Designing a nanobody against a Fis family transcriptional regulator

The target was a Fis family transcriptional regulator from Rheinheimera, possibly just one domain of it: MKLTKTCRKIDGYIQKAVAVVEEQAKAEIEGFVSLSYTASFNHFPASLRVICLFTDDNALATAKTSGAEQLLQKWVHKQMFKVGFVLKDARNNVILQSVTDTAGTTTLN

The starting binder was a nanobody of 115 residues: QVQLVESGGGLVQAGGSLRLSCAASGFTVSTAYNAWYRQAPGKEREWVAAISRGSGTTKYADSVKGRFTISRDNAKNTVYLQMNSLKPEDTAVYYCYVISIGEYWGQGTQVTVSA

The two are predicted to dock like this:
Amino acid sequence: MKLTKTCRKIDGYIQKAVAVVEEQAKAEIEGFVSLSYTASFNHFPASLRVICLFTDDNALATAKTSGAEQLLQKWVHKQMFKVGFVLKDARNNVILQSVTDTAGTTTLN
Amino acid sequence: QVQLVESGGGLVQAGGSLRLSCAASGFTVSTAYNAWYRQAPGKEREWVAAISRGSGTTKYADSVKGRFTISRDNAKNTVYLQMNSLKPEDTAVYYCYVISIGEYWGQGTQVTVSA
Repeated sequence: MKLTKTCRKIDGYIQKAVAVVEEQAKAEIEGFVSLSYTASFNHFPASLRVICLFTDDNALATAKTSGAEQLLQKWVHKQMFKVGFVLKDARNNVILQSVTDTAGTTTLN
Repeated sequence: QVQLVESGGGLVQAGGSLRLSCAASGFTVSTAYNAWYRQAPGKEREWVAAISRGSGTTKYADSVKGRFTISRDNAKNTVYLQMNSLKPEDTAVYYCYVISIGEYWGQGTQVTVSA
């Protein structure tokens, strides 16, 4: 019960933060599709993985060379801070992927 | 706990239509990234369509663009894949995929398109 309420509060904060980042990315980053996240409340916020999805491998490669990856890291850090969480190194929390990748399926099983 | 239940697969003749459903529980579909993947026998699993969290921006693989439509019904907490103008090449097991605080896959639903 108590852990469940805490997880819902944390999820609510993450949802608020990533909604802002997602709107900025949709407006400013070419090839951006969506973002989502995974987290474990046992090691939060270090466990946060914000998954930024791109249309294909070419769009992903462009995002990594254009500075978009660094912008996403900066935006995630800022918005998480505004909701009360300090990410020690946002480079560890932001994952860029192509939607054409096998997202944690065949490899992770 | 998160659960994904796919339905709507079956056998259909080429040119026909099917609507796949992915009923979700344990999270709200509008707060998650939702996608459909498919896997034909002997092939790697491939991404088919996605609907973004929030505003619901949709994206499609080139092979299905113009024929398939992903959508969601927030009141039913369900994501759909409307498949029109089906081809034998669309024969596969279709999987619902969700990212919402974790990654989750459905069990899959078979779609078979006969010539």

The site on the target included a helix face from D11 to K26, strands carrying V33 to T38, I51, L53 and Q97, a short helical stretch around T105, and loop residues such as M1, L3, F41 and V99. Numbering is sequential along each chain and follows no antibody scheme. All structures and binding changes here were computed, and none was measured in the laboratory.

Every mutation was made in the binder, and each design was compared with its parent sequence, the best found up to that point. The starting nanobody could not be placed on the target with confidence.

The first design, Y33->F/S52->N, was predicted to be detrimental. It removed a hydroxyl from CDR1 and put an amide in CDR2. Neither it nor its parent had a reliable pose, so contacts could not explain the difference, and the starting sequence was kept.

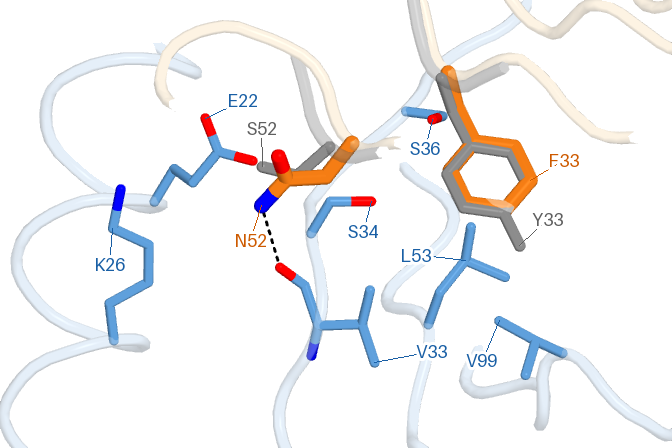
Y33->F/S52->N near target K26, S34 and L53, with old side chains gray, new ones orange and target residues blue. The close-ups each come from a single predicted structure, whose polar contacts are dashed; the text counts only contacts that most of the models share.

With I101->H/E103->R in CDR3, predicted binding improved greatly, and a confident pose appeared. H101 lay against target M1, Y37 and F41, hydrogen bonded to D11, and paired its backbone with that of target Y37. R103 rested on target I51 and hydrogen bonded to Q97, a combination suited to arginine's long stem and polar tip. The mutations shared the credit at this stage, and the design became the parent sequence.

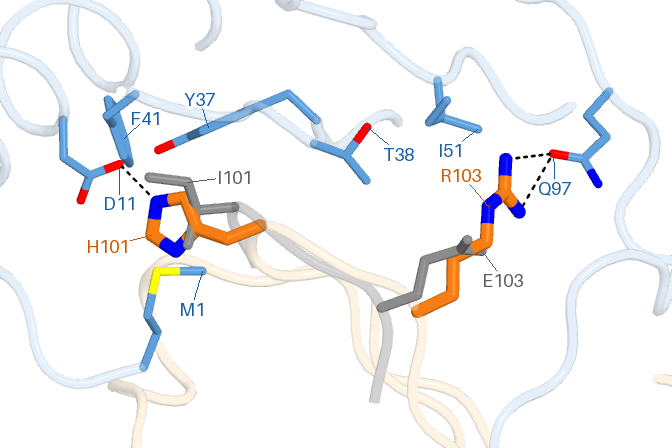
I101->H/E103->R with target M1, D11, Y37, F41, I51 and Q97.

When the binder took on R53->N/I99->Y, its expected engagement was severely impaired, and no dependable pose remained. In CDR2, R53 had formed a salt bridge with target E22 and a hydrogen bond to Q15, whereas asparagine is short and uncharged. In CDR3, I99 had fitted against target S36 and I51, its backbone bonded to S36, and tyrosine may have been too bulky there. Both mutations were discarded.

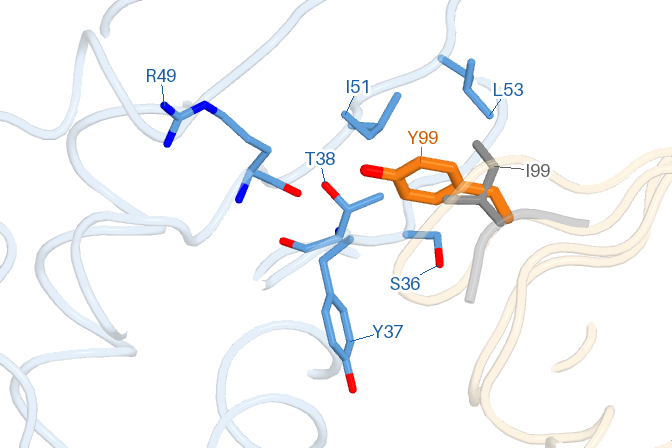
I99->Y overlaid on the parent's pose, with target S36, T38 and I51.

F27->L/R103->E pushed predicted binding sharply downward and left the pose uncertain. F27, in CDR1, had only grazed target M1, while R103 had engaged I51 and Q97. Glutamate cannot donate a hydrogen bond as arginine does, so its return was the likelier cause. The parent stood.

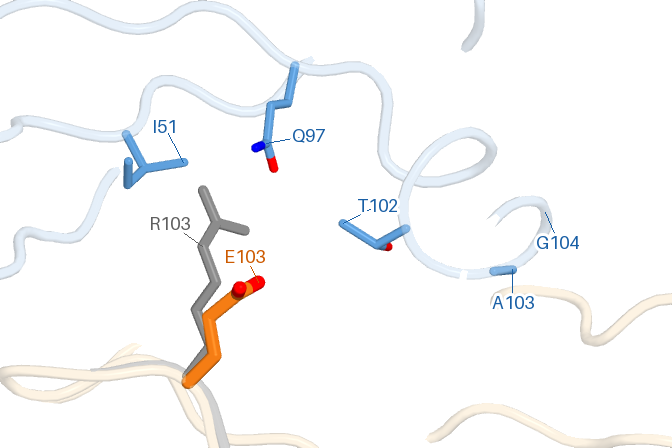
R103->E with target I51, Q97 and T102.

The modelled verdict on S52->N/Y104->L was strongly detrimental, with no trustworthy pose. Binder S52 had sat at the fringe of target E22, K26 and S34, perhaps with little room for an amide. Y104, in CDR3, had covered target L108 with a broad ring that leucine lacks. Either change could have been responsible, and neither was kept.

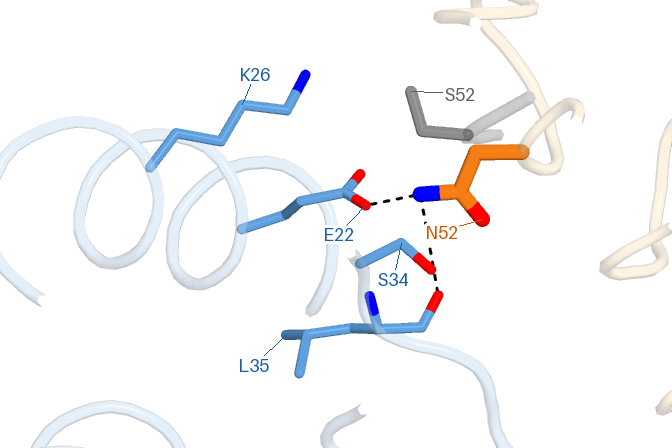
S52->N with target E22, K26 and S34.

Under F27->W/T57->W, predicted binding suffered badly. W27 reached target L3, and W57 in CDR2 lay on V33, but the hydrogen bond from binder T57 to target K26 was gone. Binder T31 also lost its bond to target Q15, and binder Y33 left S34. The new hydrophobic contacts apparently did not repay these losses, and the design was set aside.

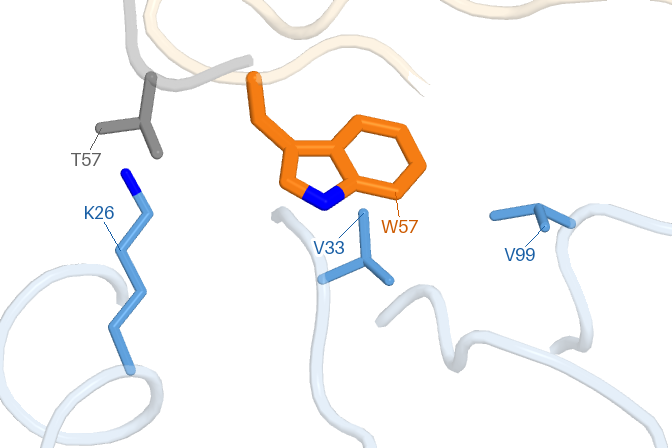
T57->W with target K26, V33 and V99.

Given I99->W/H101->L, the binder was expected to engage far less well, and it could no longer be placed reliably. Tryptophan, like tyrosine earlier, may have crowded target S36 and I51. Leucine also gave up the group that had bonded to target D11, so the blame could not yet be divided. The parent was retained.

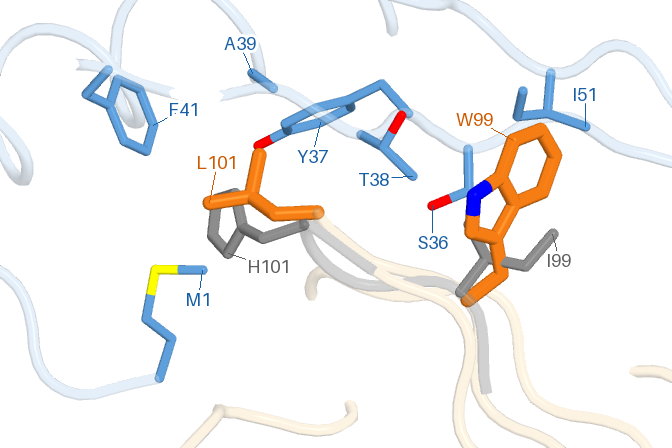
I99->W/H101->L overlaid on the parent's pose, with target M1, S36, Y37, F41 and I51.

T57->Q/S100->A left predicted binding about where it was. Q57 touched and hydrogen bonded to target K26 as threonine had, suggesting that different neutral polar groups could serve. A100 in CDR3, like serine, merely brushed target S36 and Y37. Binder H101 gained a backbone bond to target A39, but with no clear benefit the parent was unchanged.

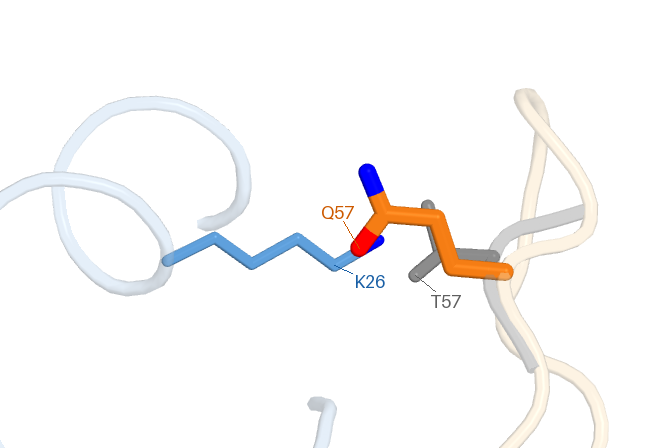
T57->Q with target K26.

G26->S/Y33->R, both in CDR1, was computed to be highly detrimental and gave no convincing pose. G26 had made only glancing contact with target M1 and K2. Binder Y33 had lain on target S34 and L53, where a charged side chain was probably a poor substitute for a ring. Neither mutation went forward.

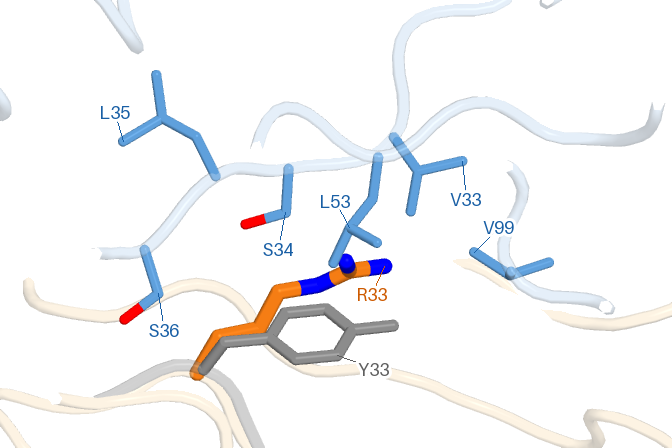
Y33->R overlaid on the parent's pose, with target V33, S34 and L53.

With T57->S/H101->I, predicted binding improved. S57 kept the hydrogen bond to target K26. I101 lost the bond to D11 but nestled among target M1, L3, D11 and F41, its backbone paired with target Y37 and A39 as at the edge of a sheet. This largely hydrophobic patch seemed to suit an aliphatic residue. Because isoleucine was the original residue, the result also pointed to R103 as the source of the earlier large gain. This design became the parent sequence.

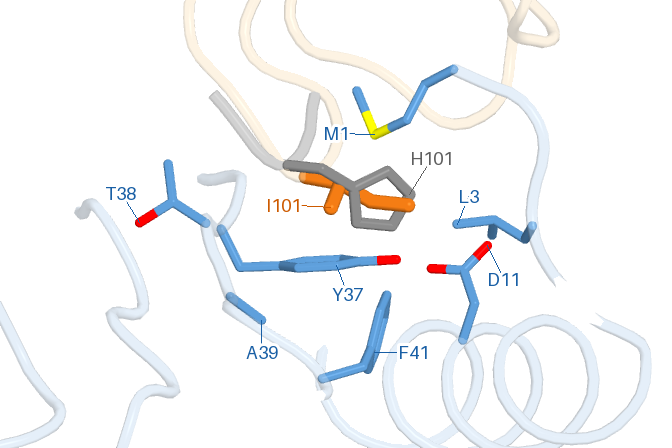
H101->I with target M1, L3, D11, Y37, A39 and F41.

When the binder took on S100->M/I101->L, its expected engagement was enhanced. M100 lay against target Y37, which serine had scarcely reached. L101 exchanged contact with D11 for packing on that same tyrosine, while keeping target M1, L3 and F41 and the backbone pairing. Better burial of the ring was a plausible reason, and both mutations entered the parent sequence. Leucine's fit here also suggested that W99 had caused the trouble in I99->W/H101->L.

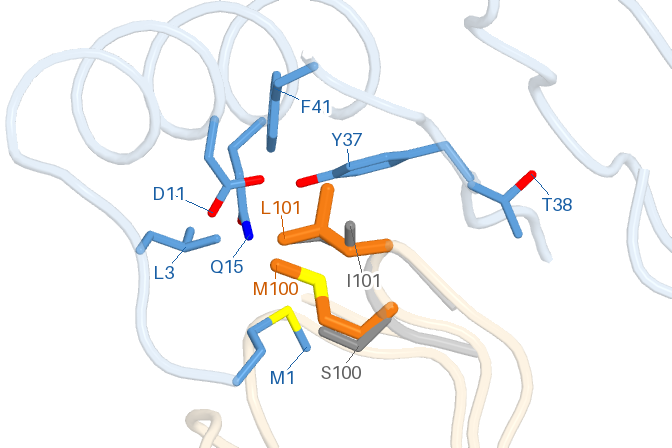
S100->M/I101->L with target M1, L3, D11, Y37 and F41.

Y33->R/S52->D drove predicted binding steeply downward, with no credible pose. Arginine again replaced the ring that covered target S34 and L53. Binder S52 by now hydrogen bonded to target K26, and although aspartate might pair with that lysine, it could also be repelled by target E22. The parent was kept.

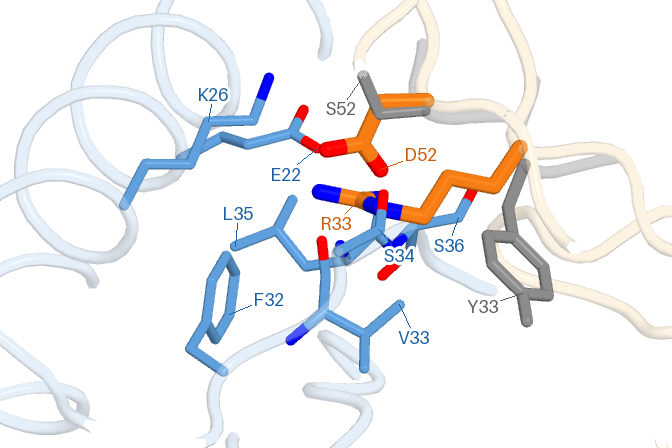
Y33->R/S52->D overlaid on the parent's pose, with target E22, K26 and S34.

F27->M/L101->V was predicted to be very detrimental, and confidence in the pose was lost. Valine may have been too short to span target M1, L3, Y37 and F41. Yet every design that replaced binder F27 had fared badly. Its slight contact with target M1 did not explain this, though the ring might support CDR1 itself. Both mutations were dropped.

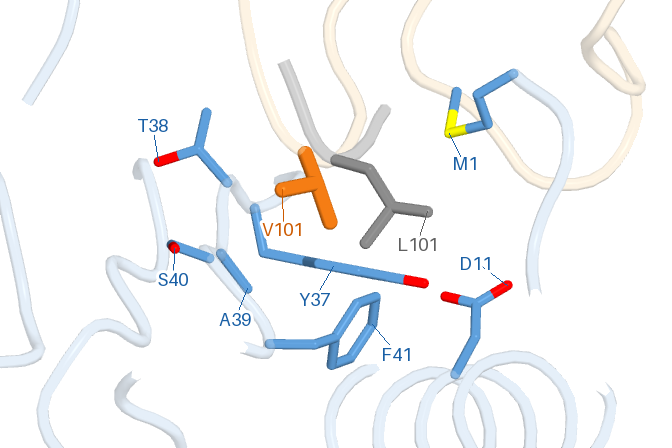
L101->V overlaid on the parent's pose, with target M1, Y37 and F41.

Under R53->V/S57->D, modelled binding suffered greatly and the pose shifted. D57 formed a salt bridge with target K26, but V53 lost arginine's links to E22 and Q15 and settled on target L35 and Y37. Binder framework residues Y37 and W47 came away from target V99. The new charge pair apparently could not make up for the old anchors, and the parent remained.

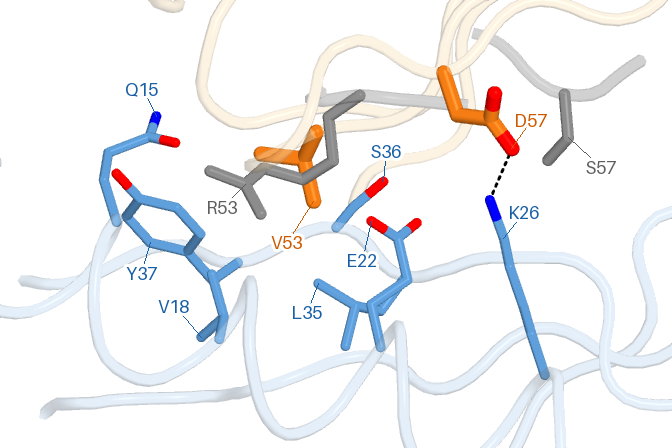
R53->V/S57->D with target Q15, E22, K26, L35 and Y37.

Given Y33->W/R103->Q, the binder's engagement was expected to be much weaker. W33 hydrogen bonded to target S34 and lay on L53 and V99. Q103, however, only skimmed I51 and lost arginine's contacts with target Q97 and T105, while binder Y97 and W105 also lost interactions with T105. The shorter side chain at 103 was the more evident fault, though it was not tested alone. The design was not adopted.

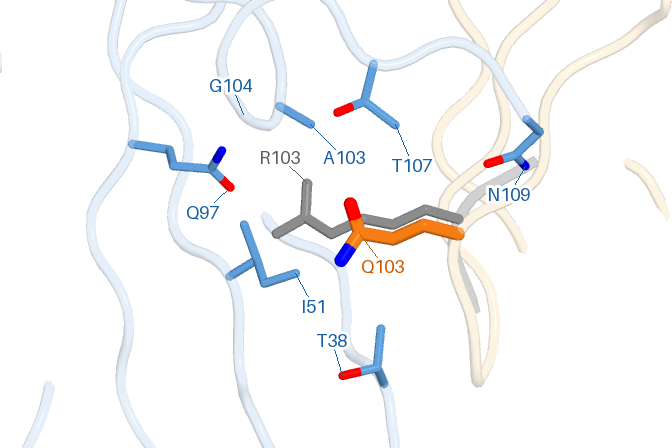
R103->Q with target T38, I51 and Q97.

R53->T/S55->G in CDR2 sent predicted binding far downward and left the binder without a secure pose. Threonine could not replace the salt bridge to target E22, and glycine lacked the hydroxyl with which S55 could bond to target K26. The loop probably lost much of its hold on the helix, and the parent was kept.

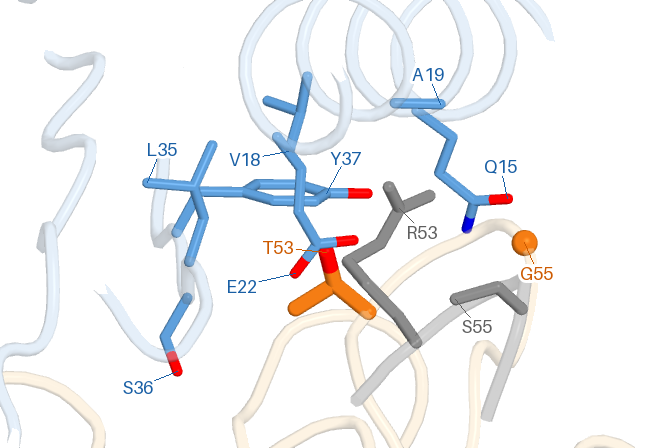
R53->T/S55->G with target Q15, V18 and E22.

The computed verdict on M100->G/L101->I was strongly detrimental. The pose shifted, carrying these residues from target Y37 toward Q97, with I101 now on R49 and I51, and the earlier backbone pairing was lost. Isoleucine had been well accommodated at 101 before, so suspicion fell on glycine, whose flexibility may have loosened CDR3. The parent stood.

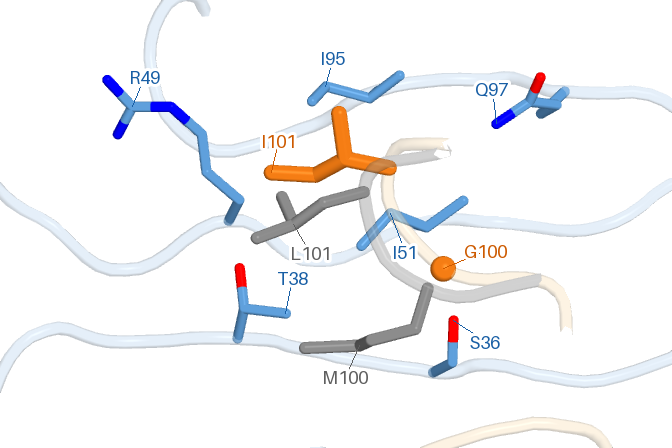
M100->G/L101->I with the old binder overlaid on the new pose, near target R49, I51 and Q97.

The best design overall carried T57->S/S100->M/I101->L/E103->R. It had a confident modelled interface and was predicted to bind far better than the starting nanobody: QVQLVESGGGLVQAGGSLRLSCAASGFTVSTAYNAWYRQAPGKEREWVAAISRGSGSTKYADSVKGRFTISRDNAKNTVYLQMNSLKPEDTAVYYCYVIMLGRYWGQGTQVTVSA

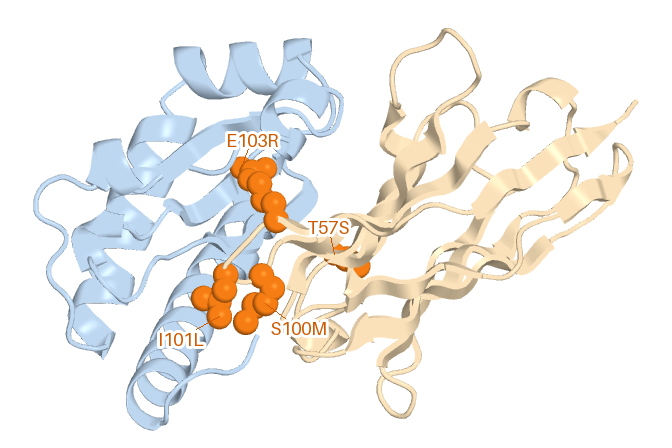
The final complex, with the target pale blue, the binder pale orange and side chains that differ from the start as orange spheres.

The predictions favored a CDR3 whose backbone paired with target S36, Y37 and A39. They preferred isoleucine at binder position 99, methionine at 100 against target Y37, and leucine at 101 among target M1, L3 and F41. At 103 they favored arginine, long enough to lie across target I51 and bond to Q97.

On the target's helix, they favored binder R53 for E22 and Q15, and neutral hydrogen bonding side chains, here serines, at 52, 55 and 57 for K26. Binder Y33 covered target S34 and L53, while binder Y37, W47, Y97 and W105 supported the interface along target V99 to T105.

The predictions argued against replacing either arginine or binder F27 or Y33, and against aromatic residues at 99, tryptophan at 57, glycine at 100 and valine at 101. Since mutations were made in pairs, each of these preferences remained an inference.